A tyrosine on a strand near the N-terminus marks one end of the binding site on the target, an IS256 family transposase from Campylobacterales, or possibly one domain of it. All structures and outcomes described here are computed predictions, untested by experiment.

Target sequence: MYGYQLSEQTISNITEAIMEKAKEWQSRPLEAIYPIIFMDATVLKIKVDRVVKNIAAYIMLGITIDGKKEILGIWIGENETSKYWLTLLNELKNRGVEDVLIFAIDGLNGFNQAIEAVYPKAEIQRCIVHQIRSSLRYVSWKDRKAVANDLKTVYCASTEEDAQTALVEFDESWGKKYPHITQSWTNNWNQLATFFKYPKSVQTLIYTTNPIESLNSSIKRRTKSKGSFPTIDSAFKMLYLATQEAQEKWNRNGVRNWSEIYPQLCIFFSEVMEKYTK

Starting 66-residue minibinder: MSEKELKELLNNPRVRRRLRDVLYRYLQTGDPILEFDPSDFLSDDEAKNVKITAEQAAALFFFLIQ

In silico complex, binder last:
């Protein structure tokens, strides 16, 4: 079986063209408002100064006012200080993002403070989807369906009070076998429970399917057996291509029930939304 | 193959996926050897009589990243 071997010059030209497209895409103008922005991380092995390091790559997804999903950018973190997060958020501002209603993100050190500084009107919600997945990660295969169903009673509860009661009942059923789940939900409760104040249709959006999860799974499959990337730039180019491939595969229908969700966001966040709904 | 015919190959999602997999492998390994055979993603009738030059193979990658 024979393949093509392209010249080093041709390969260099192709990879430079990828980088040019990726930089143009990463700096492109964005929308003035994103009702919800999700951010998730995946860990890549990248060679830096001859040492292979585990480095987080952050992918940000926004929901537009038309209910469409848009990948906003890719950031490869090596030194995630408060300045790093401020730089990231100021890039969004410079690209035209004036307002965000809800950031659905993990509890990253210094990130909440950076959001409060750059988007002070935005609400911060700890990512429910990631919390559910991490809760189930080390549950035995035979228990996973039952644990997942019982955990659902917590985040699908009608009120925060009912959710706290459901968490106690969850601990009674599973806490001896899986104590890490109750500990994690309890320790992070104030950041997890903020979504209970929103209308139910908005709550459902926050804890349902996240297309970043599908993208991260695809990236992990591509990198699992090959080890590490030779440079940060090589990893960035691969992530760019993977996001473009993922957007080709996305259903063009947008967010389910957006016609119900959007008016409720406008009412709940009327102070911010007034300038966009005239 | 003409430029138009090369671009029409990219309408096939399987072709795009295989070209991207070659790029992903290169970007991760740094190995300059790009192993692919365009006939692997053509129909048997089309593939057996179609030759793609090295220049046409390179053009497919440039069209892909447009």
């Amino acid at each position: 079986m024979y393949g093509y071997q392209l010249s080093e010059q041709t390969i260099s030209n192709i990879t430079e063209a990828i980088m040019e497209k990726a930089k143009e895409w990463q700096s492109r103008p964005l929308e003035a408002i994103y009702p919800i922005i999700f951010m998730d991380a995946t860990v890549l092995k990248i060679k830096v100064d001859r040492v292979v390091k585990n480095i987080a790559a952050y992918i940000m997804l926004g929901i537009t006012i038309d209910g469409k999903k848009e990948i906003l950018g890719i950031w490869i973190g090596e030194n995630e200080t408060s300045k790093y997060w401020l730089t990231l958020l100021n890039e969004l501002k410079n690209r035209g993002v004036e307002d965000v209603l809800i950031f659905a993100i993990d509890g990253l050190n210094g990130f909440n403070q950076a959001i409060e500084a750059v988007y002070p009107k935005a609400e911060i919600q700890r990512c429910i989807v990631h919390q559910i997945r991490s809760s189930l990660r080390y549950v035995s295969w035979k228990d996973r369906k039952a644990v997942a169903n019982d955990l659902k009673t917590v985040y699908c509860a009608s009120t925060e009070e009912d959710a706290q009661t459901a968490l106690v009942e969850f601990d009674e059923s599973w806490g001896k076998k899986y104590p890490h789940i109750t500990q994690s939900w309890t320790n992070n409760w104030n950041q997890l429970a903020t979504f209970f104040k929103y209308p139910k249709s908005v709550q459902t959006l926050i804890y349902t399917t996240n297309p970043i999860e599908s993208l991260n799974s695809s990236i992990k499959r591509r990198t699992k057996s090959k080890g590490s990337f030779p440079t940060i730039d090589s990893a960035f180019k691969m992530l760019y291509l993977a996001t473009q491939e993922a957007q080709e595969k996305w259903n063009r229908n947008g967010v389910r029930n957006w016609s119900e969700i959007y008016p409720q966001l406008c009412i709940f966040f009327s102070e911010v939304m007034e300038k966009y709904t005239k | 193959m003409s430029e138009k015919e090369l671009k029409e190959l990219l309408n096939n999602p399987r072709v795009r996926r295989r070209l991207r997999d070659v790029l992903y492998r290169y970007l991760q390994t740094g190995d300059p050897i790009l192993e692919f055979d365009p006939s692997d993603f053509l129909s048997d009738d089309e593939a057996k009589n179609v030759k793609i030059t090295a220049e046409q193979a390179a053009a497919l990658f440039f069209f892909l990243i447009q």

The binder's strand and adjoining loops lie against that tyrosine, target Tyr4, and its neighbours Gln5 and Leu6. Binder helix 4 faces target Ile14, Ala17 and Ile18, while helix 2 reaches target Met238, Leu241 and Glu245. Each candidate introduces one or more binder mutations into the incumbent, the best design so far, and is compared with it.

The first candidate carries p.Leu27Val in helix 2, where leucine rests against target Lys237 and Met238 and makes a backbone hydrogen bond to Ser234. Under this variant, interaction with the target is predicted to be disfavoured. Valine keeps those contacts, but binder Gln28 loses target Phe229 and binder Leu34 loses target Ile11. A shorter, β-branched side chain may seat the helix less well.

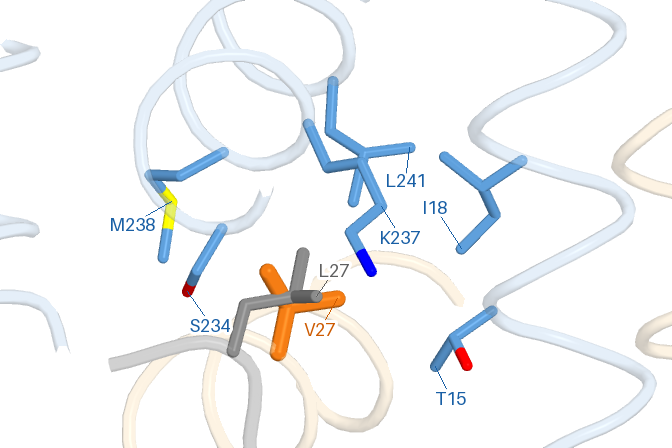
Close-up of p.Leu27Val near target Ser234, Lys237 and Met238, with the old side chain gray, the new one orange and target residues blue. Here and below, any dashes link polar atoms that lie close in one sampled model; the text follows the consensus of the predictions, so the two can differ.

Mutation p.Ile33Thr replaces a loop isoleucine that leans on target Gln5. Compared with the incumbent, it is predicted to enhance affinity, and it is carried forward. Threonine finds no consistent partner, and binder Gln28 leaves target Lys226, so the contacts do not explain the gain. A polar residue may simply suit this loop better.

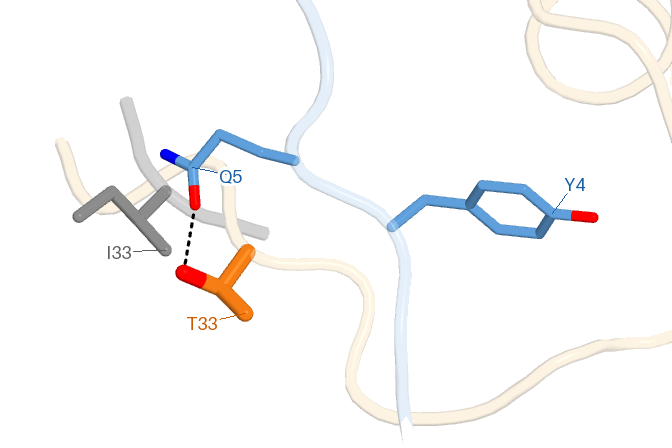
Mutation p.Ile33Thr beside target Tyr4 and Gln5.

Next, p.Leu23Ile alters a helix 2 leucine touching target Ile18 and Leu241. The model indicates impaired binding. Isoleucine reaches both partners, but binder Pro38 and Ile52 lose their contacts with target Tyr4. Branching close to the backbone may shift the binder enough to loosen that distant end.

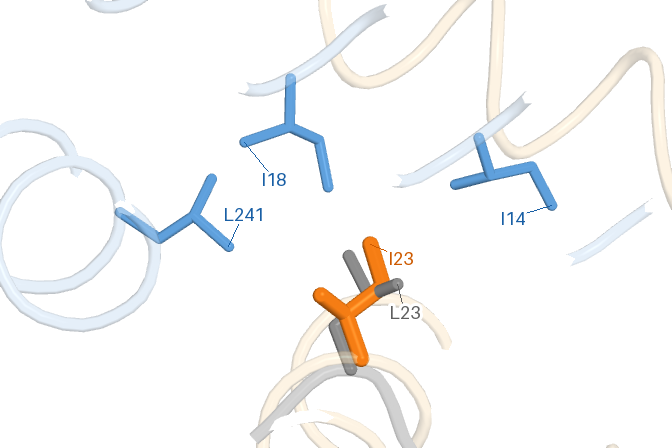
Mutation p.Leu23Ile with target Ile14, Ile18 and Leu241.

In p.Tyr26Trp, the helix 2 tyrosine lying over target Ile11 and Thr15 is enlarged. The binder is expected to engage the target about as before, and the incumbent stays. Tryptophan also reaches target Ile14, but the extra coverage apparently adds little.

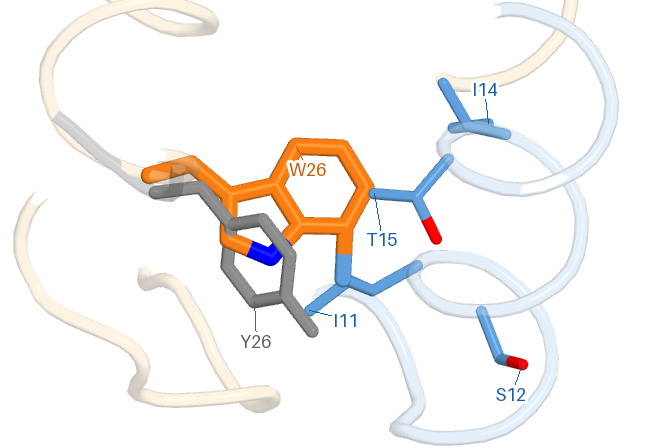
Mutation p.Tyr26Trp with target Ile11, Ile14 and Thr15.

Mutation p.Phe61Leu removes a helix 4 ring that contacts target Leu6 and Ile14. Against the target, this candidate is predicted to perform better, and it becomes the incumbent. Leucine retains only Ile14, yet binder Ala58 now meets target Leu6, binder Phe41 meets target Tyr4, and binder Gln28 regains target Lys226. The smaller side chain plausibly lets its neighbours settle closer.

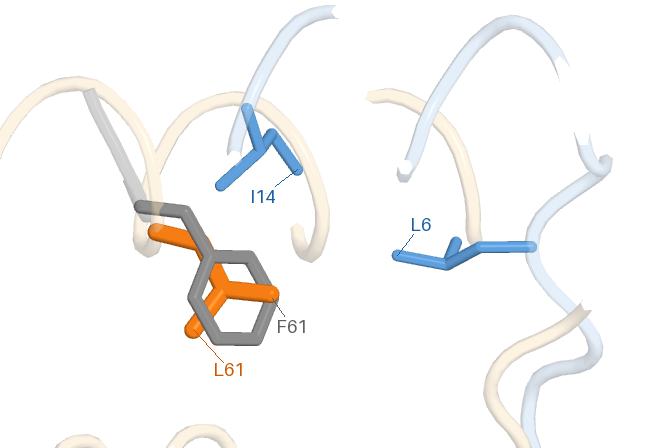
Mutation p.Phe61Leu with target Leu6 and Ile14.

With p.Tyr26His, the ring over target Ile11 and Thr15 is made smaller. Predicted affinity is roughly retained, and the incumbent is unchanged. Histidine keeps Ile11 but not Thr15, and binder Gln28 loses target Lys226. Ring size seems to matter little here.

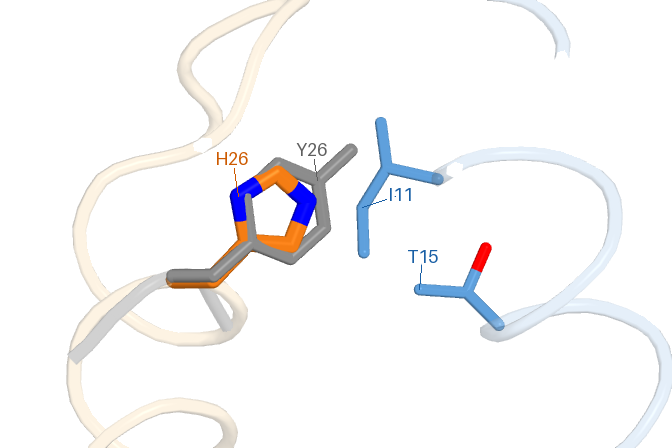
Mutation p.Tyr26His with target Ile11 and Thr15.

Mutation p.Gln66Pro changes the binder's C-terminal residue, which only grazes target Lys21. Interaction is predicted to be strongly disfavoured. Proline lies against target Tyr240 and Gln244, and the strand pairing slips: binder Leu34 replaces Phe36 as the backbone partner of target Tyr4. Binder Pro32 also moves from target Glu8 to Ile11. The altered pose probably accounts for the loss, although why a terminal proline induces it is unclear.

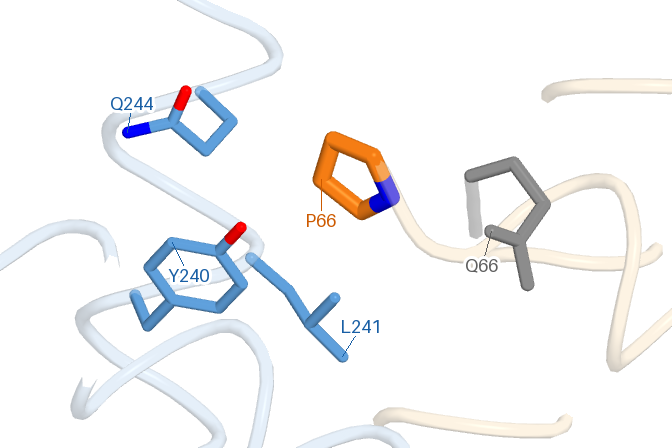
Mutation p.Gln66Pro near target Tyr240, Leu241 and Gln244, with the old binder superposed on the new pose.

The next candidate combines p.Asp21Asn, p.Tyr26His and p.Ala54Lys. In helix 2, Asp21 forms a salt bridge with target Arg222 and Tyr26 covers target Ile11 and Thr15; in helix 4, Ala54 brushes target Tyr4 and Leu6. The combination is predicted to enhance affinity, and all three are carried forward. Asn21 scarcely reaches Arg222, His26 keeps Ile11, and Lys54 rests on Leu6, presumably through its aliphatic stem. Since p.Tyr26His alone is about neutral, the gain probably involves one or both of the other mutations.

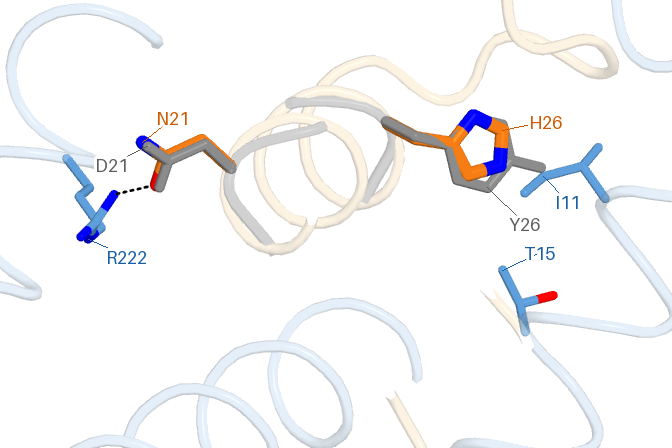
Mutations p.Tyr26His and p.Asp21Asn with target Ile11, Thr15 and Arg222.

Mutation p.Asp37Ala trims a loop aspartate that hydrogen-bonds to the backbone of target Gly3. Modelled binding is essentially unaltered, and the aspartate is kept. Alanine only skims target Tyr2, Gly3 and Tyr4, and binder Phe41 loses Tyr4. The hydrogen bond appears dispensable, perhaps because water can replace it.

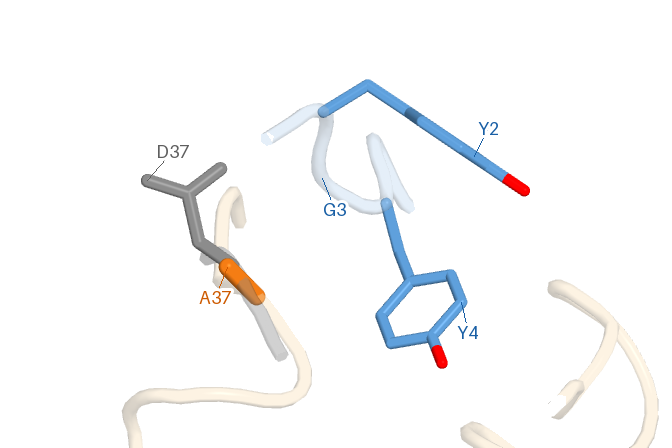
Mutation p.Asp37Ala with target Tyr2, Gly3 and Tyr4.

Mutations p.Pro38Tyr, p.Ala58Tyr and p.Phe62Val come together. Loop residue Pro38 touches target Tyr4, while in helix 4 Ala58 touches target Leu6 and Phe62 touches target Asn13 and Ile14. The binder is now expected to engage the target far less readily. Tyr38 contacts target Met1 and hydrogen-bonds to Tyr4, Tyr58 trades Leu6 for target Thr10 and Ile14, and Val62 keeps only Ile14. Binder Lys54 gains a hydrogen bond to the target Gln5 backbone. Redistributing so much bulk may spoil a close fit, but no single mutation can be blamed.

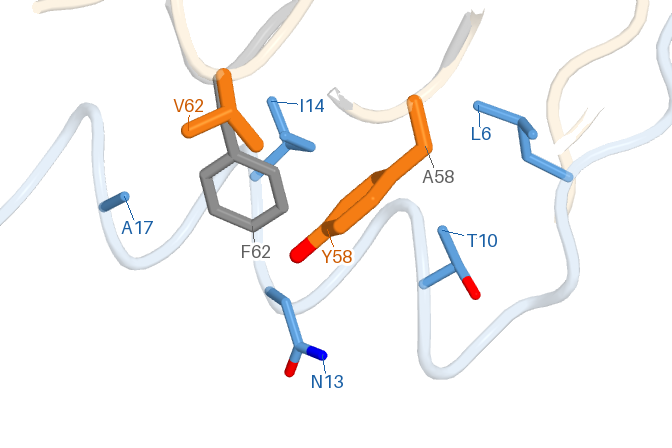
Mutations p.Ala58Tyr and p.Phe62Val with target Leu6, Thr10, Asn13 and Ile14.

Mutation p.Glu35Thr shortens a strand glutamate that lies along target Gln5 and hydrogen-bonds to it. The candidate is predicted to perform on par with the incumbent, which stays. Threonine has only marginal contact with target Tyr4 and Gln5. Either the polar link contributes little or threonine's preference for strands offsets its loss.

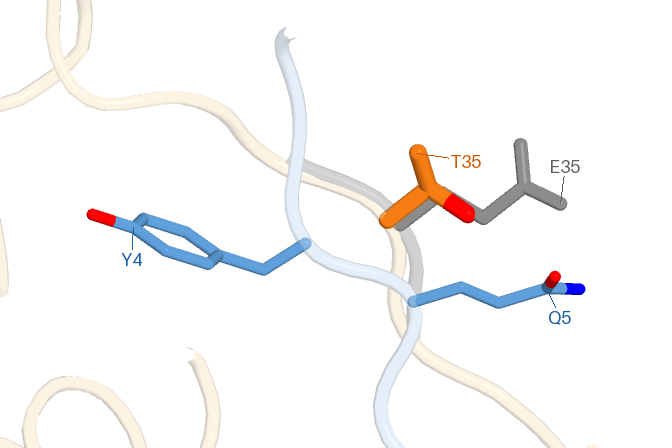
Mutation p.Glu35Thr with target Tyr4 and Gln5.

Another candidate joins p.Arg20Gln, p.Leu27Ile and p.Asp37His. Arg20 in helix 2 lies against target Glu245, Leu27 against target Ser234, Lys237 and Met238, and Asp37 bonds to the target Gly3 backbone. Predicted affinity is greatly diminished. His37 preserves its bond, but Gln20 hardly reaches Glu245, and Ile27 loses Met238 and the hydrogen bond to Ser234. Binder Leu23 also leaves target Leu241, and binder Tyr24 and Glu35 lose hydrogen bonds to target Ala242 and Gln5, respectively. Helix 2 seems to be unseated, possibly by β-branching or the lost positive charge, though neither is isolated.

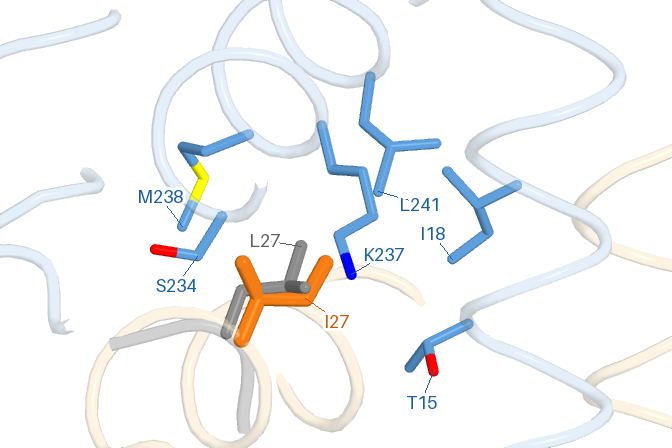
Mutation p.Leu27Ile with target Ser234, Lys237, Met238 and Leu241.

Mutations p.Tyr24His, p.His26Leu and p.Gln28Trp all fall in helix 2. Tyr24 contacts target Arg222, Met238, Leu241 and Ala242, and hydrogen-bonds to Glu245 and the Ala242 backbone. His26 touches target Ile11, and Gln28 touches target Lys226 and Phe229. Interaction is predicted to be heavily disfavoured. His24 keeps the packing without the hydrogen bonds, Leu26 keeps Ile11, and Trp28 adds target Thr223 and Gly227. Binder Leu27 and Leu34 lose backbone bonds to target Ser234 and Leu6, respectively. The added surface apparently cannot offset the lost hydrogen bonds, although the individual effects remain unresolved.

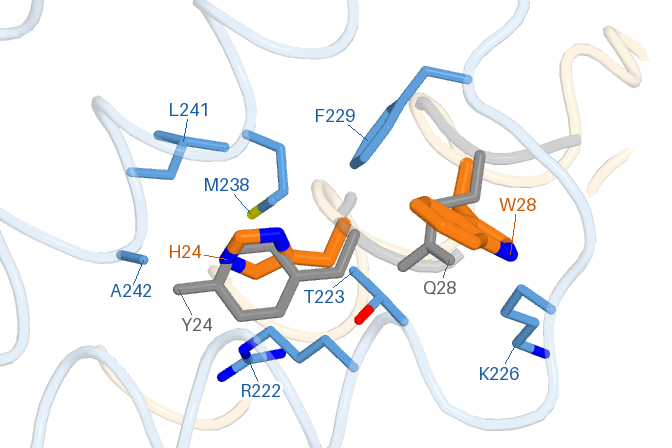
Mutations p.Gln28Trp and p.Tyr24His with target Arg222, Lys226, Phe229, Met238 and Ala242.

Mutation p.Asp45Glu lengthens a helix 3 residue with no persistent target contact. It is predicted to roughly preserve affinity and is not adopted. Glutamate likewise stays clear of the target, so this conservative exchange probably has little to affect.

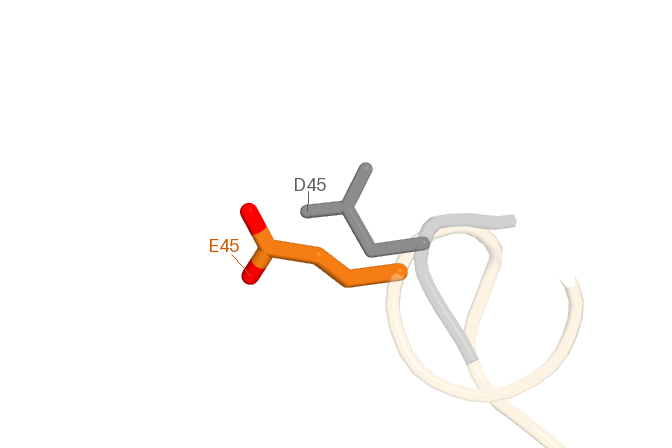
Mutation p.Asp45Glu, with no target residue near enough to draw.

Mutation p.Leu27Lys puts a charge in place of the leucine held against target Ser234, Lys237 and Met238. The model indicates severely impaired binding. It cannot place the binder reliably, so new contacts cannot be assigned. Burying a positive charge beside target Lys237 and Met238 is a plausible cause.

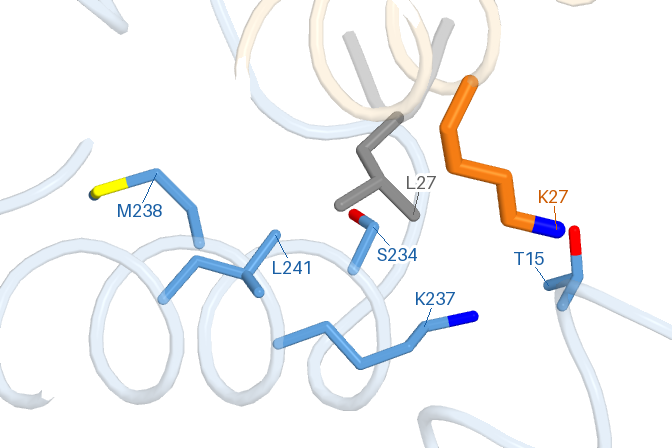
Mutation p.Leu27Lys with target Ser234, Lys237 and Met238.

The best design overall carries p.Asp21Asn, p.Tyr26His, p.Ile33Thr, p.Ala54Lys and p.Phe61Leu. It is predicted to bind far better than the starting design, and its interface is modelled with confidence.

Final sequence: MSEKELKELLNNPRVRRRLRNVLYRHLQTGDPTLEFDPSDFLSDDEAKNVKITKEQAAALLFFLIQ

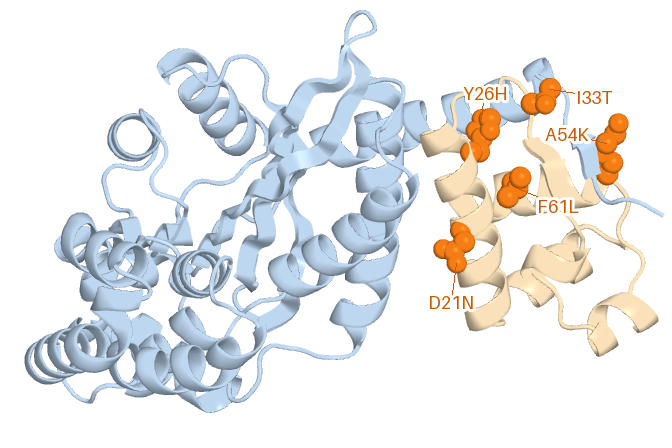
The whole final complex, with the target pale blue, the binder pale orange and side chains that differ from the start as orange spheres.

Against this target, the predictions favour a binder strand held in register, with the Leu34 and Phe36 backbones paired to target Leu6 and Tyr4, respectively. Binder Phe36, Pro38, Phe41, Ile52 and Ala57 give Tyr4 a nonpolar surround. Helix 4 covers target Leu6 with Lys54 and Ala58, and target Ile14 with Leu61, Phe62 and Ile65. Leucine is preferred to phenylalanine at binder position 61, and threonine to isoleucine at 33.

In helix 2, the predictions favour leucines at 23 and 27, facing target Leu241 and Met238. The best design also keeps Tyr24 hydrogen-bonded to target Glu245 and Ala242, and Arg16 and Arg20 beside target Glu248 and Glu245, although none is tested alone. Binder position 26 accepts tyrosine, tryptophan or histidine, and positions 35, 37 and 45 tolerate the single mutations tried. The predictions argue against β-branching at 23 or 27, lysine at 27, proline at 66, and combinations that add bulk while displacing established contacts.